Fitting a minibinder to the twitching motility protein PilT

How can a small protein cover oily side chains while also satisfying the polar and charged groups around them? This largely helical site on PilT from Oscillatoriophycideae poses that problem, mixing leucines and aromatic rings with amides, acids and bases. Every structure and outcome here is computed, and none is measured.

Target: MLAVDTNTFVRLLTQDDEPQYDKSLQIFQKQDIFVPDTVLLETEWVLRFAYNFKPSEICQVFRNLLGLPNVHPTNATLIAQALRWHENSLDFADALHLAQSQSCSVLYTLDAKFAKR

Starting binder, 93 residues: SNFRQFSGNFSEDDMRRLEKIVKRIREAMDGGDDKDVKKELEEFKAFVEKQLRRLKKRLKKSDDPEEREELQELIRQLRVENPIADILLGRLS

Backbone model:
Amino acid sequence: MLAVDTNTFVRLLTQDDEPQYDKSLQIFQKQDIFVPDTVLLETEWVLRFAYNFKPSEICQVFRNLLGLPNVHPTNATLIAQALRWHENSLDFADALHLAQSQSCSVLYTLDAKFAKR
Amino acid sequence: SNFRQFSGNFSEDDMRRLEKIVKRIREAMDGGDDKDVKKELEEFKAFVEKQLRRLKKRLKKSDDPEEREELQELIRQLRVENPIADILLGRLS
């Protein structure tokens, strides 16, 4: 299993450099891929700010790639929840942090108690 | 009126056809027949690439900011489907 970096992910998704797309594609085709949470965070930021992707577009992209049988996130359920919040206007880094904190009774309770309506 | 035909033809019908093709790919994968899956993925890739060429050509000729943004959004949506097909095709033996 190979951990992918942000550049590989971005080259694959944006396809704006054909040689780098082909190299990234071979990486995704040849082995099982681990996607670190930090790579998702960095990729979201690059797609949003450098490539003008909307949150719904980024969430669709991430669902499609992370749904592939050889692509493994740290926690698919947790990331799916973060993507749902991101689609509904929560910043992706905040959504991922909240999802990771959700199982911690103390931190989650404080966030829910002070959440804006 | 030509703006209405452009939007309806491209955003609704083309996306519905794309979703139907994706559904057929998933059904073929569940059936376990790699030849059917490969055939559907090749058809999907050809469809996506044809639509991308059409959209890029229209974008090149457009100087309406609203139309340009709509075309760029459609291009982004279709472009991200291409890597998915390529990954799956390369992993089938």

The binder meets the target through its fourth helix. Each step mutates the baseline, the best binder so far.

1. Binder N2, in helix 1, has no steady contact, while E73 forms a salt bridge with target K54 but lies near the like-charged E57. How would you rate N2I with E73Q? Beneficial, the prediction says, and both carry forward. Binder Q73 and Q77 now pack against target E57. Relief of repulsion probably outweighs the lost salt bridge, though neither mutation is tested alone.

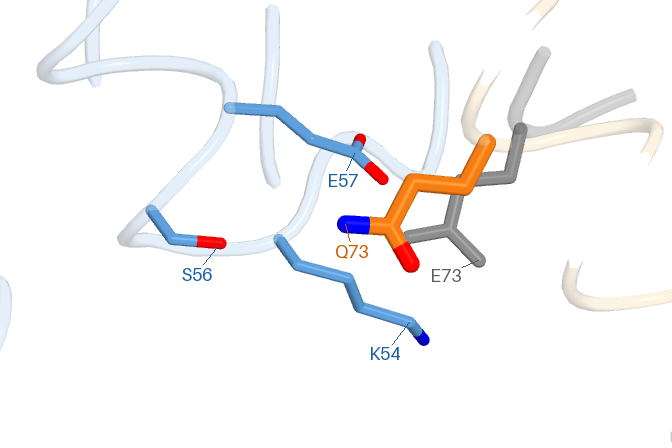
E73Q beside target K54, S56 and E57, with the old side chain gray, the new one orange and target residues blue. Dashes in these pictures mark polar contacts in a single prediction; the text follows the consensus of the predictions, so the two can differ.

2. Binder I84 rests on target N64, L65 and L68; D86 touches target L25 and hydrogen-bonds to Y21 and, through backbone, Q29. How do I84L and D86E look for binding? Unremarkable, with predicted binding about unchanged, so the baseline stays. Leucine keeps the same partners, and glutamate loses the Y21 bond, which may be dispensable.

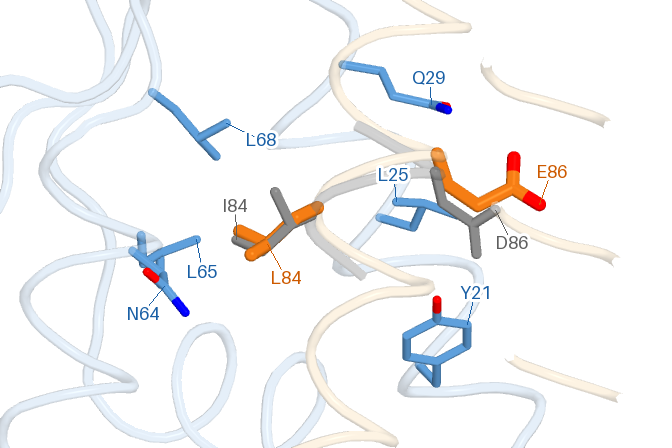
I84L and D86E with target Y21, L25, Q29, N64, L65 and L68.

3. Binder P83 lies against target L12, Q15 and Y21. Does the binder attach better after P83T? Yes, far better in the model, and T83 is kept. Threonine still touches L12 and now hydrogen-bonds to Q15 and Y21, while binder D86 gives up its Y21 bond. A methyl and a hydroxyl seem to suit this mixed patch; removing proline may also help the helix.

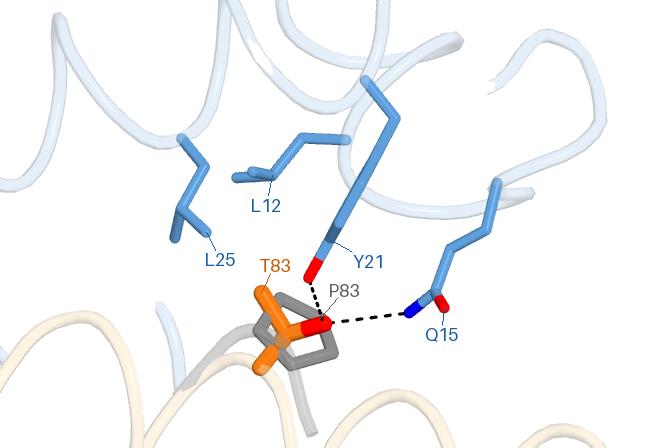
P83T with target L12, Q15, Y21 and L25.

4. Binder I87 sits on target F28 and L68; R91 touches target Q29 and N70 and hydrogen-bonds to the backbone of Q29 and Q31. Do I87F and R91K make a weaker or stronger partner? Much weaker, by prediction, and both are dropped. The binder cannot be placed reliably, so a crowded ring or lysine's shorter reach are only guesses.

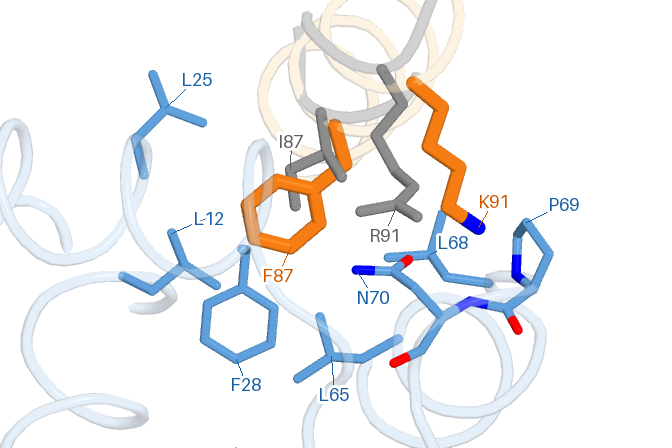
I87F and R91K, overlaid on the baseline pose, with target L12, L25, F28, L65, L68, P69 and N70.

5. Binder E69 pairs with target K54, and E81 hydrogen-bonds to target N64; T83 and R91 make the bonds just described. Does a variant with E69L, E81K, T83I and R91F at least match the baseline? No, it is predicted to fall far short. Binder L69 and K81 only graze the target, I83 and F91 pack without hydrogen bonds, and R79 loses its backbone bond to target Q15. The combined loss of polar contacts is the likely cause.

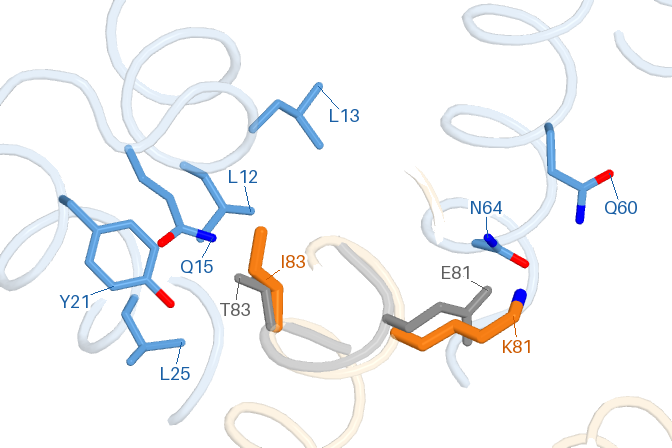
T83I and E81K with target L12, L13, Q15, Y21, L25, Q60 and N64.

6. Binder D86 meets target L25 and Q29, and L88 leans on target L68. Do D86L and L88R raise binding? They don't; computed binding is flat, and neither is kept. Both replacements hold the same contacts, suggesting that these positions tolerate quite different chemistry.

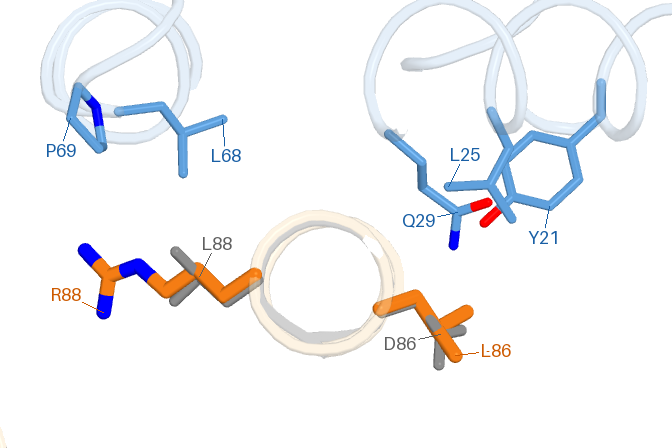
D86L and L88R with target Y21, L25, Q29, L68 and P69.

7. Binder V80 touches target V61, while T83, D86 and I87 cover the patch around target Y21, L25 and F28. How would you rate V80I, T83W, D86M and I87R together? Very harmful, the model says, and the baseline stands. No dependable complex emerges. Bulk at 83 or charge at 87 could be responsible, but the effects cannot be separated.

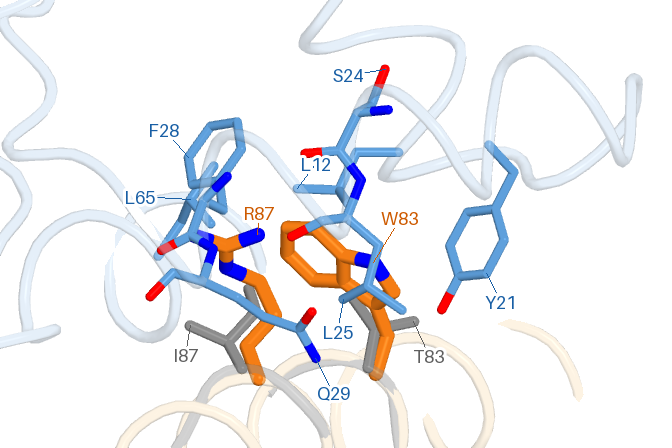
I87R and T83W, overlaid on the baseline pose, with target L12, Y21, S24, L25, F28, Q29 and L65.

8. Binder D86 contacts target L25 and Q29, and I87 covers target F28 and L68. How do D86N and I87Q look? Poor; predicted binding deteriorates sharply, and both are discarded. The binder's placement is uncertain. Since 86 accepts other replacements, suspicion falls on putting an amide at 87, against oily residues.

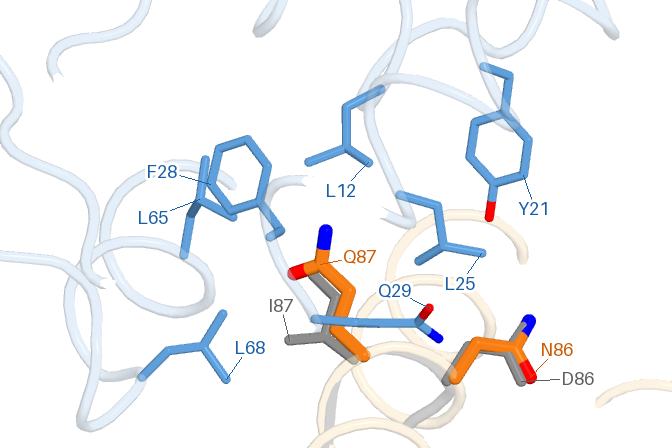
I87Q and D86N, overlaid on the baseline pose, with target L12, Y21, L25, F28, Q29, L65 and L68.

9. Binder T83 bonds to target Q15 and Y21, a helical turn from where I87 meets target F28 and L68. Does the binder attach better after T83P and I87G? No, it is predicted to attach far less well, so neither stays. There is no trustworthy structure, but undoing step 3 and removing a hydrophobic side chain plausibly both hurt.

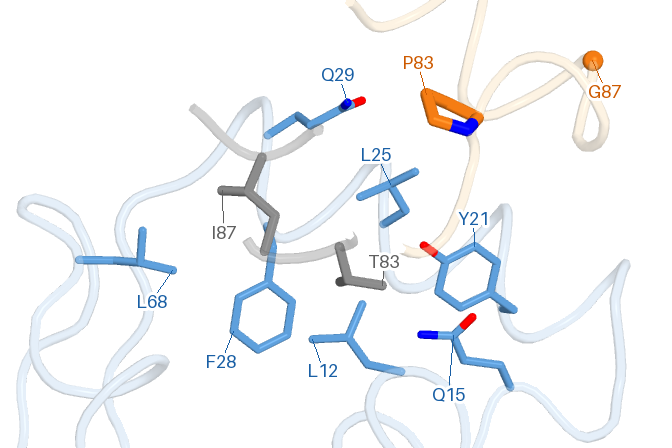
I87G and T83P, overlaid on the baseline pose, with target L12, Q15, Y21, L25, F28, Q29 and L68.

10. Binder E81 bonds to target N64, and I87 lies on target F28 and L68. Do E81M and I87F make a weaker or stronger partner? Far weaker, it appears from the model, and the baseline holds. The docking is again unresolved. A second setback involving I87F suggests that hydrophobicity needs the proper shape, though the lost glutamate may contribute.

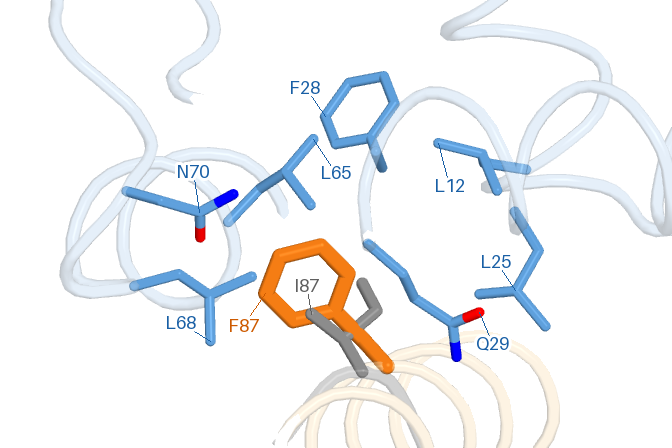
I87F with target L12, L25, F28, Q29, L65, L68 and N70.

11. Binder M29, in helix 2, has no steady contact; E69 pairs with target K54, R79 makes a backbone bond to target Q15, and D86 meets target L25 and Q29. Does a variant with M29Y, E69D, R79K and D86K clear the baseline's bar? Yes, and is predicted to surpass it, so all four carry forward. Those contacts persist, K79 adds packing against Q15, and binder Q77 bonds to the backbone of target E57. These additions may help, but no single mutation can be credited.

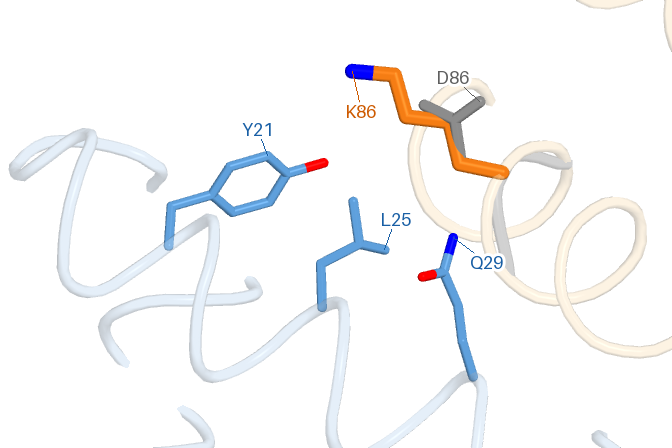
D86K with target Y21, L25 and Q29.

12. Binder I84 rests on target N64, L65 and L68, and L88 also touches L68. Do I84A and L88R raise binding? They do in the prediction, and both are kept. Alanine only brushes N64 and L68, while arginine retains L68. Binder V80 gains target N64, I87 gains target L25, and Q5 bonds to target Q60, though R91 loses its bond to target Q29. Because L88R was part of a neutral pair in step 6, the smaller alanine may be letting the helix settle closer.

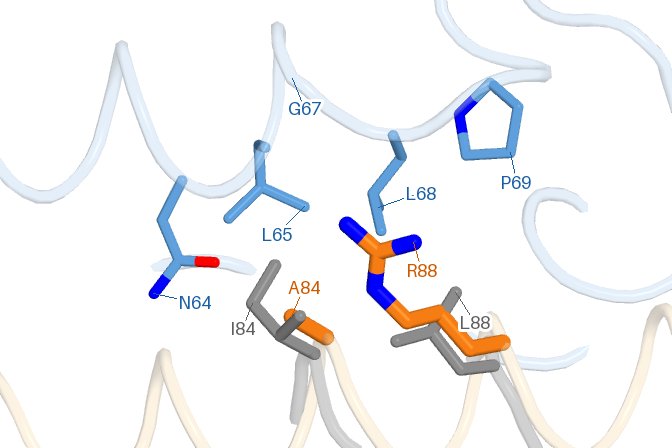
I84A and L88R with target N64, L65, G67, L68 and P69.

13. Binder L55, in helix 3, makes no lasting contact with the target. How would you rate L55S? Neutral, by prediction, and it is not kept. Serine finds no partner either, and target Q60 trades its bond with binder Q5 for packing with I2, apparently an even exchange.

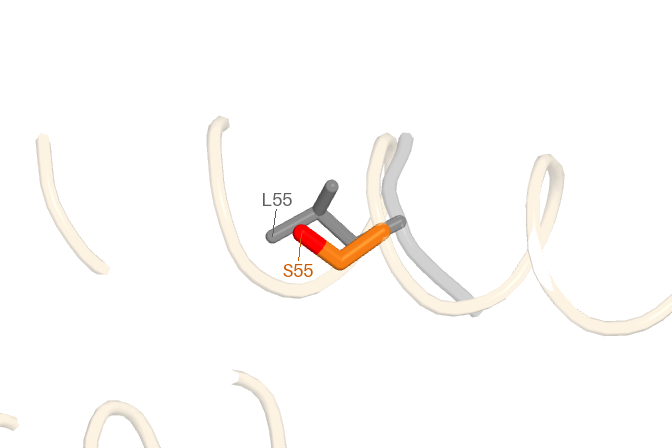
L55S, with no target residue near enough to draw.

14. Binder R76 lies on target F53 and forms a salt bridge with E57. Binder K79 holds target Q15, V80 covers target L13, V61 and N64, and A84 skims target N64 and L68. How do R76Q, K79R, V80I and A84G look? Poor; modelled binding deteriorates greatly, and all are dropped. Q76 keeps F53 and bonds to the L13 backbone, but E57 loses both the salt bridge and its bond from binder Q77. The other mutated positions keep their partners. The loosened hold on E57 may be to blame, as may glycine's tendency to destabilize helices.

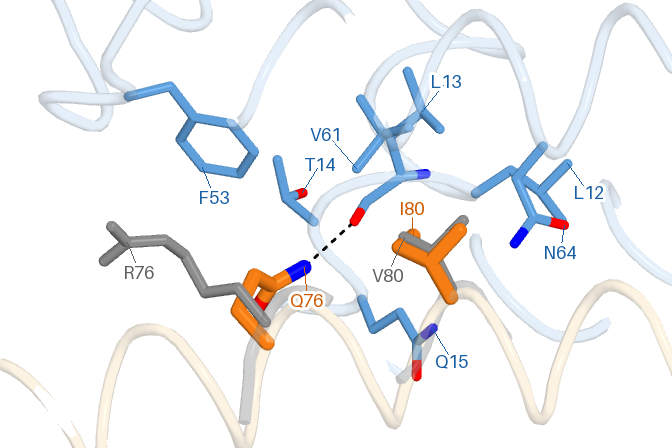
V80I and R76Q with target L12, L13, T14, Q15, F53, V61 and N64.

15. Binder G90 hardly reaches target Q29. Does the binder attach better after G90A? No, about as before in the model, so glycine stays. The new methyl meets Q29, but binder K86 and R91 lose contacts with that residue, perhaps cancelling the gain.

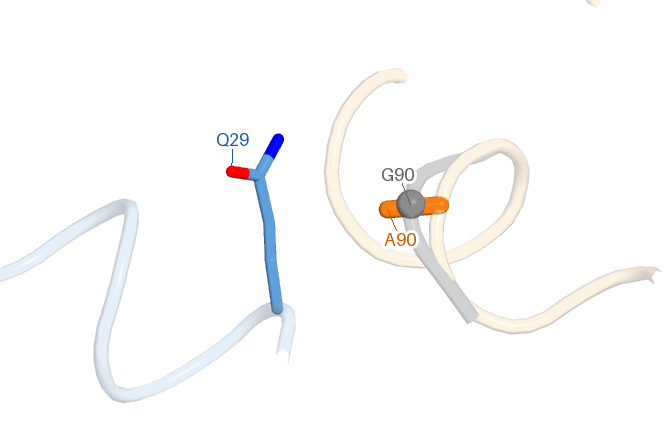
G90A with target Q29.

16. Neither binder D63, in a loop, nor N82, in helix 4, has a steady target partner. Do D63K and N82R make a weaker or stronger binder? Apparently neither, by prediction, and the baseline remains. K63 stays unengaged and R82 just grazes target Q15, probably too little to matter.

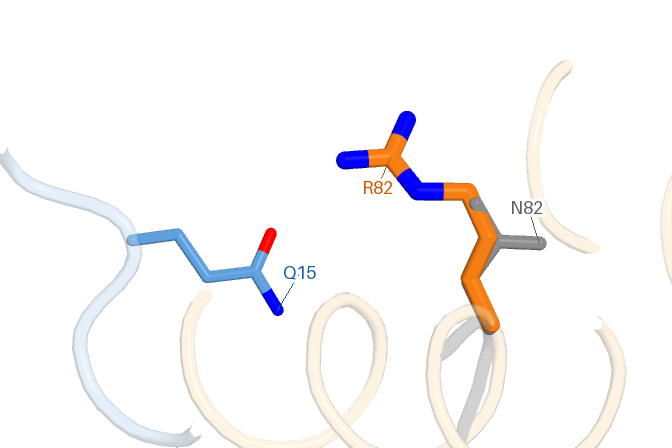
N82R with target Q15.

17. Binder E12, in helix 2, lacks a regular target contact, as does N82. Does a variant with E12A and N82R at least equal the baseline? Yes, it is predicted to match it, but does not replace it. A12 makes no steady contact, while R82 hydrogen-bonds to target Q15. That bond may add little because binder K79 and T83 already engage Q15.

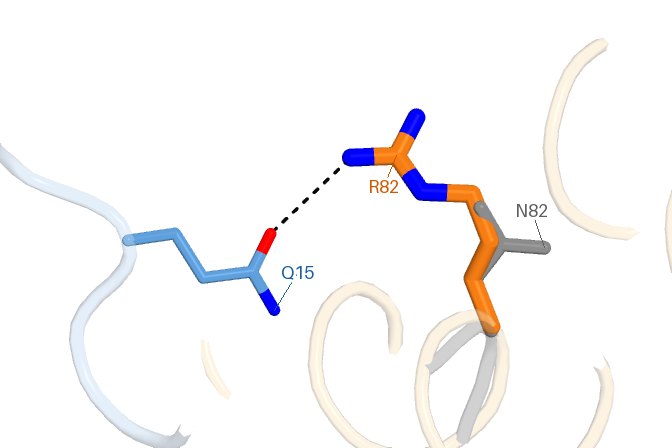
N82R beside target Q15.

The best design comes from step 12 and is predicted to bind far better than the start, with a confidently modelled interface. It carries N2I, M29Y, E69D, E73Q, R79K, P83T, I84A, D86K and L88R.

Final binder: SIFRQFSGNFSEDDMRRLEKIVKRIREAYDGGDDKDVKKELEEFKAFVEKQLRRLKKRLKKSDDPEERDELQQLIRQLKVENTAAKIRLGRLS

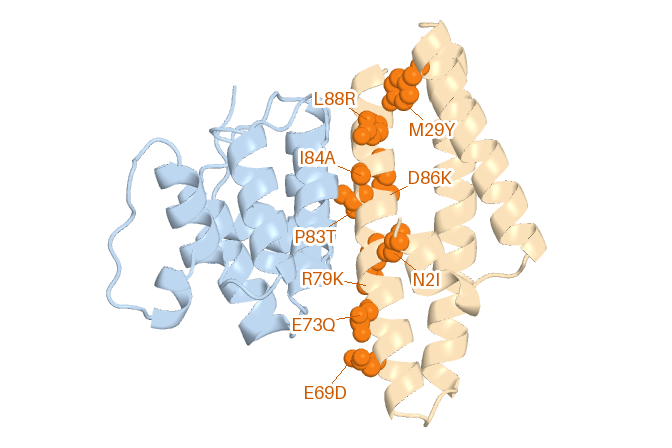
The final complex, with the target pale blue, the binder pale orange and side chains changed from the start as orange spheres.

What does this target want? The predictions favor a helix with compact hydrophobic side chains flanked by polar ones. The clearest evidence is for threonine at binder position 83, touching target L12 and bonding to Q15 and Y21. Isoleucine is favored at 87, against target L25, F28 and L68, and valine at 80 covers target L13, V61 and N64.

Around these, the favored binder has an acid at 69 for target K54, neutral glutamines at 73 and 77 and arginine at 76 for target E57, glutamate at 81 for target N64, and arginine at 91 for target D32 and the Q31 backbone. Alanine suffices at 84, while 86 and 88 accept varied side chains.

The predictions argue against aromatic, polar or absent side chains at 87, against losing the hydroxyl at 83, and against stripping away the flanking salt bridges and hydrogen bonds. Apart from threonine's advantage over proline, these preferences rest on grouped mutations and remain inferences.